The target is a YdhG-like domain-containing protein: MAPVAKKTAKAKTTAKKAASKAAGTSESGKSASQLIDARIRELNGWRGETLSRMRELILEADPEIVEEWKWSNPVWSRNGIICTGESYKSHVKLTFARGASVPDPSKLFNSSLEGNMRRAIDIKEGEQVDARAFKTLIKAAVARNSSKS

The starting minibinder is: SEENMTPEEDKVYNRAKVEDYYFLYGNLLDALENEDPQLEKKIRASAERIIQFMSRQYGYSAEELRREFREALKKGPRAAIEYLKKEIEIAKAQ

The two are predicted to dock like this:
């Protein structure tokens, strides 16, 4: 029961705008990467450093991951959302959209463990996430999105 | 491209968006529980995306939905988040 009016109004526009709505990457005229840069600068101390390090590891794990800015947060996507990066008073949180179906042999997920789909990594001041394990987790999340299941 | 979608492709696109919005709903609840000082800004940004989606894909009046959202927000951030969940459920039922 798709919205019929939308289909009857369909103009044959061949502009392939990345279907992900990359056009919404900047609400202030800045790119998503520039907005993430600004968020990292706005954070005080260890949260900015943590977010910056995790961002670098995400992009190192897969250079084709696209940075987006959605819901006033960093978003990392490849064939759909991989994870978001939230910063709170006591922790930085990386939330994985399909985390429940992503292999996590190193047990990096430590939050949102009860949900059907989301899993998260809460990182407190002074904590270090193992870089190799995290990049392996990112690659597994990318593989999950690529398989579409 | 989305403008050339067959009915089947349109369903896939809409389902993917509904899944993204359920993910967003969970993230907003996390932000609420963590007393995020940017919570209201995030709720408003989320609302606009969902409202635009509902209007473009299913023909709902964006102005009516914005009015309903503003009323929910007057009751507080949790009420606004629950209003958005209700809209996501309506989209899923399409």

Every structure and every verdict on binding here comes from computation, and none from measurement.

Phe23, on the binder's first helix, nestles among the target's Trp71, Ile81, Thr84, Thr95, Phe96, Ala97 and Arg118. What does F23V do?

Prediction: Predicted affinity falls. The binder shifts, and Val23 reaches only Ala97 and Arg118. Valine is hydrophobic, but probably too small to fill the space the ring occupies. The starting design remains the incumbent, the design to beat.

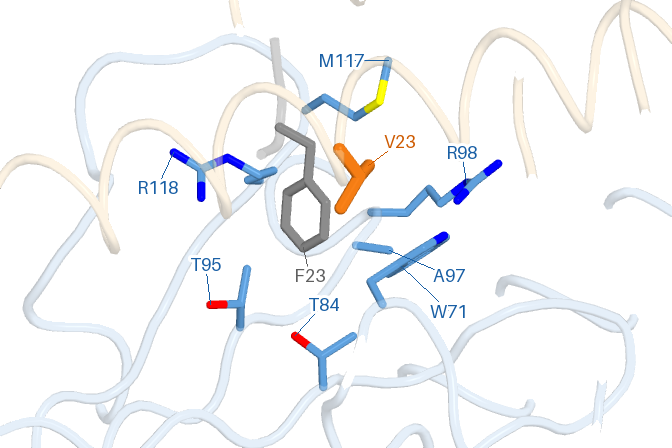
F23V, with the old side chain in gray, the new one in orange and target residues, including Trp71, Ala97 and Arg118, in blue. Throughout, dashed lines are the polar contacts of just the one model drawn; some don't hold up in repeat predictions, and the text doesn't count them.

Arg56, on the binder's second helix, has no lasting contact with the target. How does R56W fare?

Prediction: Predicted binding is far weaker, and the variant cannot be placed reliably on the target. The contacts do not explain this loss.

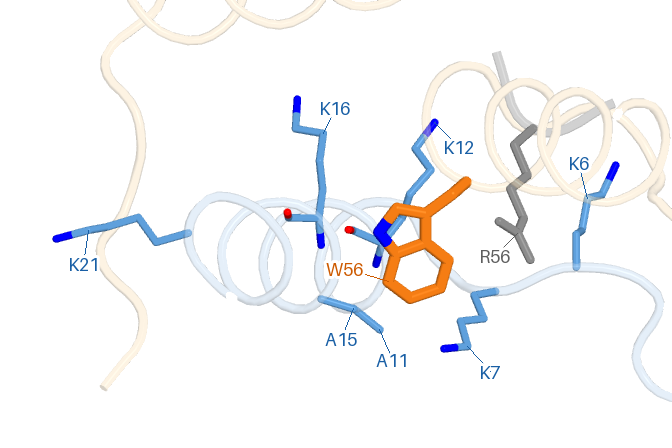
R56W, with target residues including Lys12, Ala15 and Lys16.

Leu24, on the binder's first helix, rests against the target's Trp71. What follows from L24R?

Prediction: The mutation is computed to be unfavorable. In a shifted pose, Arg24 still lies against Trp71, hydrogen-bonds to its backbone and forms a salt bridge with the target's Glu86. These polar bonds may not repay the cost of drawing a charged group out of water.

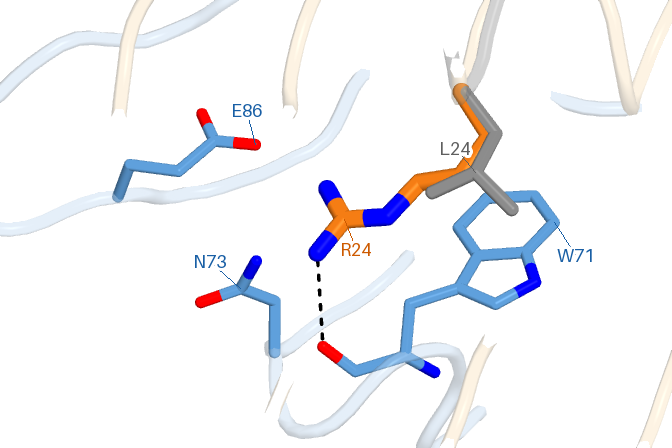
L24R beside target Trp71, Asn73 and Glu86, with the old binder superimposed on the new pose.

Farther along that helix, Asn34 leans on the target's Tyr88. What happens with N34Q, which lengthens the side chain by one carbon?

Prediction: Predicted affinity falls sharply, and no dependable pose emerges. Since the amide is retained, the extra length is the likely problem.

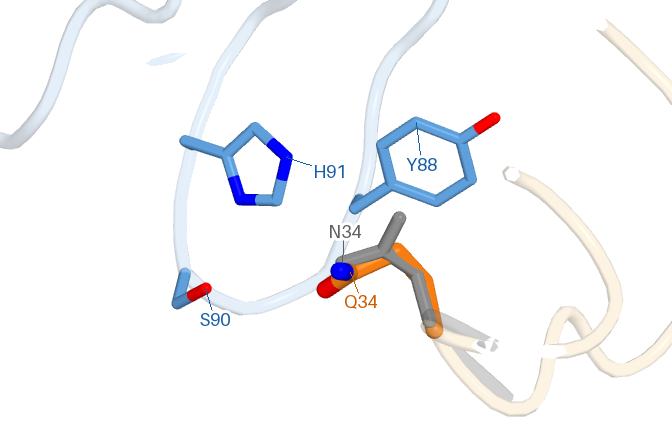
N34Q, with target Tyr88, Ser90 and His91.

What about N34H, which replaces the same amide beside Tyr88 with an aromatic ring?

Prediction: Predicted affinity is again much lower, with the binder's placement uncertain. Glutamine and histidine are both larger than asparagine, suggesting that this spot has little spare room.

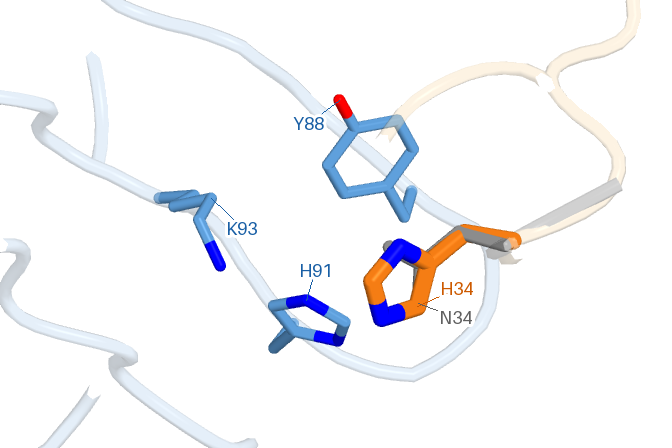
N34H, with target Tyr88, His91 and Lys93.

Lys42, on the binder's second helix, touches the target's Ser72 and hydrogen-bonds to Asn73, while sitting near the like charge of Arg39. Which way does K42S go?

Prediction: Predicted binding is weaker. Ser42 hydrogen-bonds to the backbone of the target's Trp71, the binder moves, and its Ala31 loses contact with the target's Tyr88. Lysine's reach seems to be worth more than relief from the repulsion.

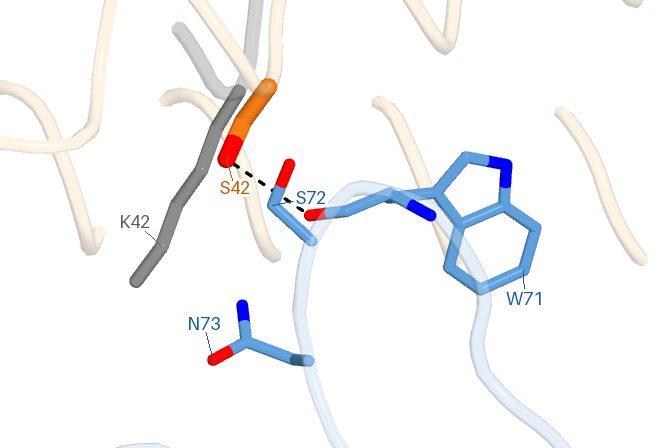
K42S, with target Trp71, Ser72 and Asn73.

Asn27, on the binder's first helix, hydrogen-bonds to the target's Thr84 and Arg118. What is the effect of N27D?

Prediction: It is predicted to impair binding severely, leaving no trustworthy model of the complex. A negative charge near arginine looks attractive, but aspartate cannot donate a hydrogen bond as the amide can, and that ability may matter here.

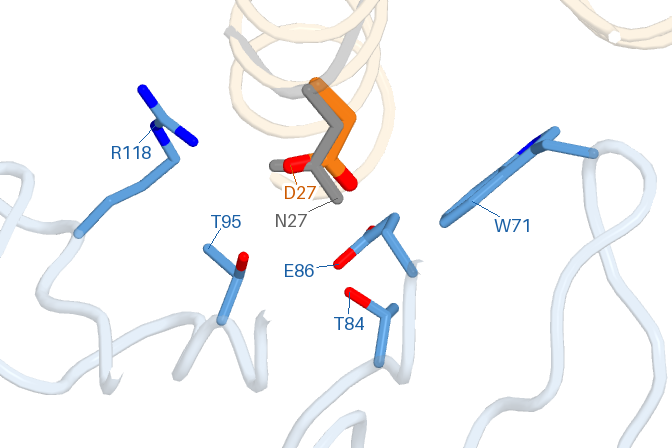
N27D laid onto the earlier design's pose, with target residues including Thr84, Glu86 and Arg118.

How does N27E fare, with a longer acid replacing the amide that bonds to Thr84 and Arg118?

Prediction: Predicted affinity is far lower than the incumbent's, and the pose is unresolved. Glutamate also lacks a donor, and either acid might be repelled by the target's nearby Glu86.

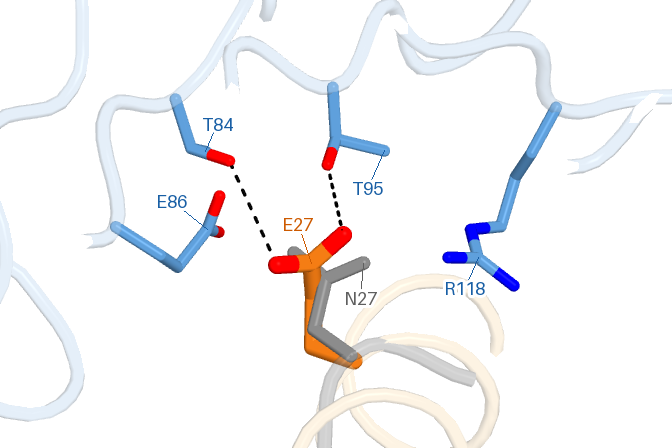
N27E, with target Thr84, Glu86, Thr95 and Arg118.

Return to the binder's Phe23, surrounded by target residues that include Trp71, Ile81, Phe96 and Arg118. What does F23R bring?

Prediction: The change is computed to be strongly unfavorable, and no convincing bound arrangement appears. A positive charge probably sits poorly among nonpolar groups and next to Arg118. Taken with the valine variant, this suggests a need for both bulk and hydrophobicity.

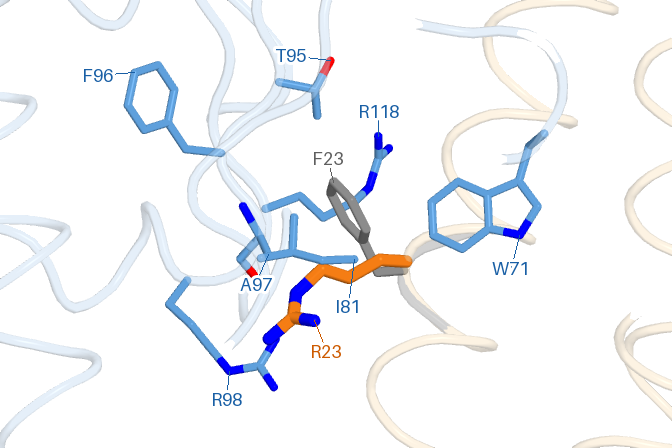
F23R laid onto the earlier design's pose, with target residues including Trp71, Ile81, Phe96 and Arg118.

Suppose the binder's Asn27, the partner of target Thr84 and Arg118, takes a positive charge. Where does N27R land?

Prediction: Predicted binding is much weaker, with no reliable pose. Arginine can donate hydrogen bonds, but it is long and shares the charge of Arg118. All the replacements at this position point toward a preference for a compact, neutral amide.

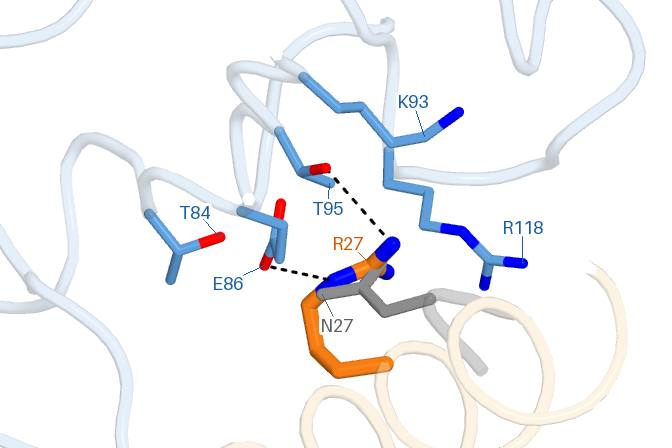
N27R, with target residues including Thr84, Lys93 and Arg118.

Asp20, on the binder's first helix, lies against the target's Ile81. What comes of offering that nonpolar neighbor an aromatic ring, with D20W?

Prediction: Predicted affinity falls steeply, and the variant has no well-defined place on the target. Tryptophan may be too bulky, or the lost negative charge may matter on this basic surface.

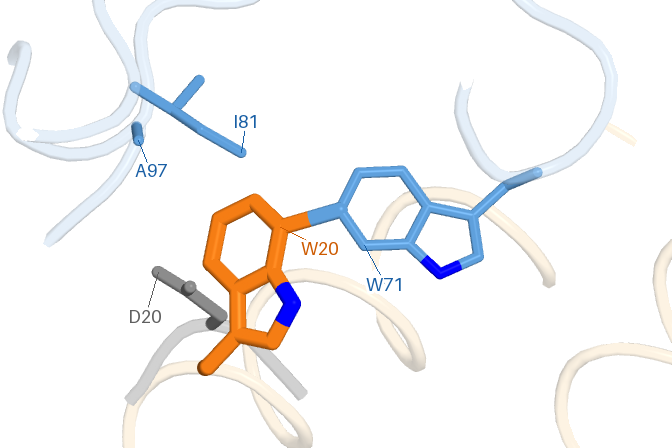
D20W, with target Trp71, Ile81 and Ala97.

Ala45, on the binder's second helix, just grazes the target's Ser72. What does A45T do?

Prediction: Predicted affinity is essentially unchanged, so the incumbent stays. The pose moves, and Thr45 only brushes the target's Trp71 and Ser72, presumably too lightly to matter.

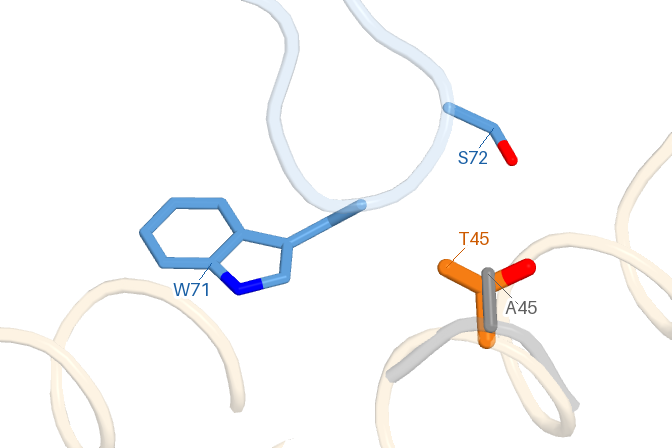
A45T, with target Trp71 and Ser72.

Gly26, on the binder's first helix, makes glancing contact with the target's Arg118. What happens when G26L gives it a side chain?

Prediction: The mutation is predicted to impair binding greatly, and the complex cannot be modelled with confidence. One plausible reading is that glycine leaves room for Arg118, which leucine would crowd.

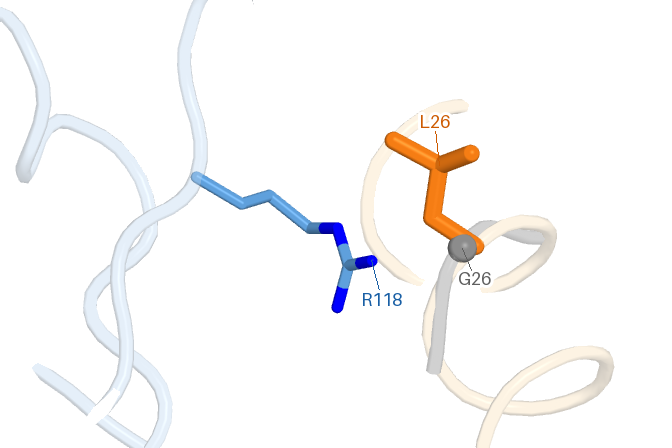
G26L laid onto the earlier design's pose, with target Arg118.

Gln94, in the loop at the binder's C-terminus, makes no persistent contact with the target. How does Q94N compare with the incumbent?

Prediction: Predicted affinity rises. The pose shifts, yet Asn94 has no regular partner on the target either, so its contacts offer no explanation. This variant becomes the incumbent, and Q94N is carried forward.

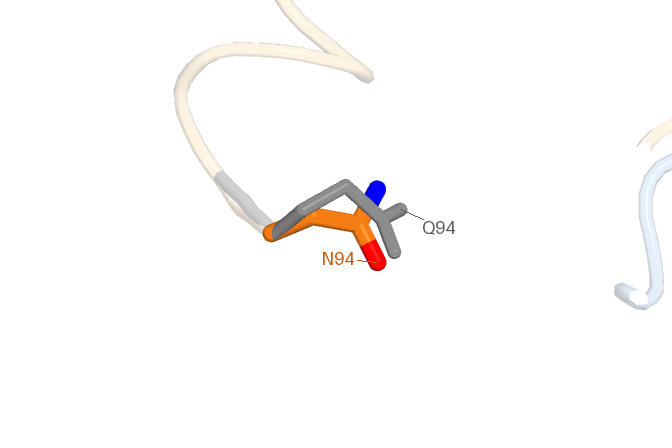
Q94N, with the old binder superimposed on the new pose and no target residue near enough to draw.

In this incumbent, the binder's Ala45 sits against the target's Trp71. What is the result of adding A45D?

Prediction: Predicted binding is about the same, and the mutation is not kept. The binder repositions, and Asp45 hydrogen-bonds to the target's Ser72. That bond may roughly offset the lost contact with Trp71.

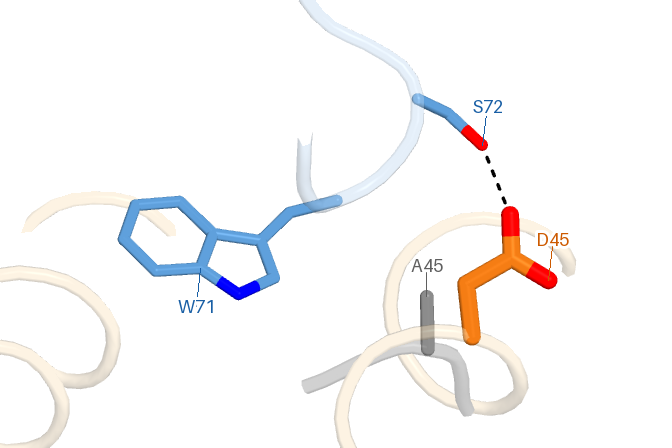
A45D, with target Trp71 and Ser72.

Arg49, on the binder's second helix, hydrogen-bonds to the backbone of the target's Trp69. What does reversing its charge with R49D do?

Prediction: Predicted affinity is much higher, and this variant takes over as the incumbent. The pose adjusts, and Asp49 both hydrogen-bonds to the target's Trp71 and presses against it. The shorter side chain may let the helix settle beside that ring, and an acid probably suits the neighboring target Lys70 better than arginine does.

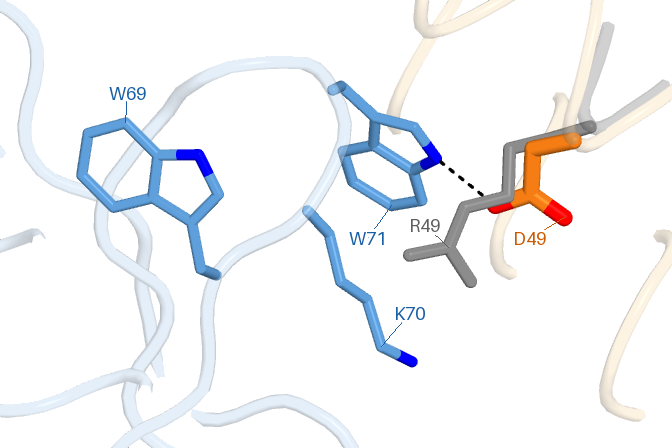
R49D, with target Trp69, Lys70 and Trp71.

The best design overall is R49D+Q94N, with far stronger predicted binding than the start and a confidently modelled interface. Its sequence is: SEENMTPEEDKVYNRAKVEDYYFLYGNLLDALENEDPQLEKKIRASAEDIIQFMSRQYGYSAEELRREFREALKKGPRAAIEYLKKEIEIAKAN

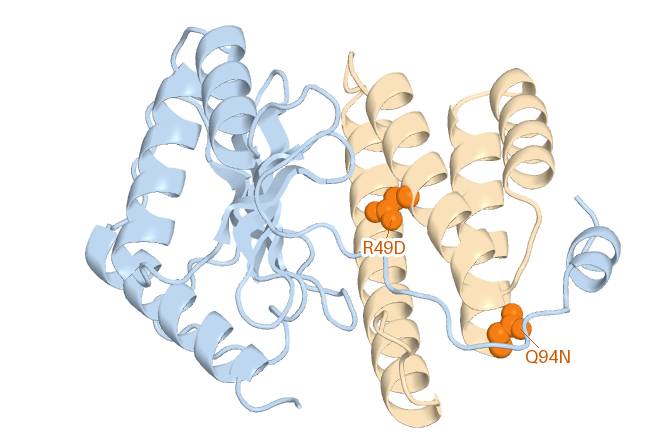
The whole final complex, with the target in pale blue, the binder in pale orange and the side chains changed by R49D+Q94N as orange spheres.

So what does this target want from a binder? The predictions favor a first helix that carries a large hydrophobic ring at position 23, a nonpolar leucine at 24 against target Trp71, and a small neutral amide at 27 for target Thr84 and Arg118. They also favor glycine at 26 and asparagine at 34, the latter joining binder Ala31 and Asp36 around target Tyr88. The binder's Glu19 and Asp30 form salt bridges with the target's Arg98 and Arg118, respectively, although no variant tests them.

On the second helix, the predictions favor lysine at 42, reaching target Asn73, and aspartate at 49, engaging Trp71, while position 45 accepts alanine, threonine or aspartate. Asparagine is preferred to glutamine at the binder's C-terminus, for no evident reason. In the final model, the target's N-terminal region also takes part: its Lys16 meets binder Ser55 and Arg56, and its Lys6 meets binder Tyr60, Glu87 and Ile90.

The changes to avoid, by these predictions, are shrinking the binder's Phe23 or Lys42, putting a positive charge at 23 or 24, putting either charge at 27, and adding bulk at 20, 26, 34 or 56.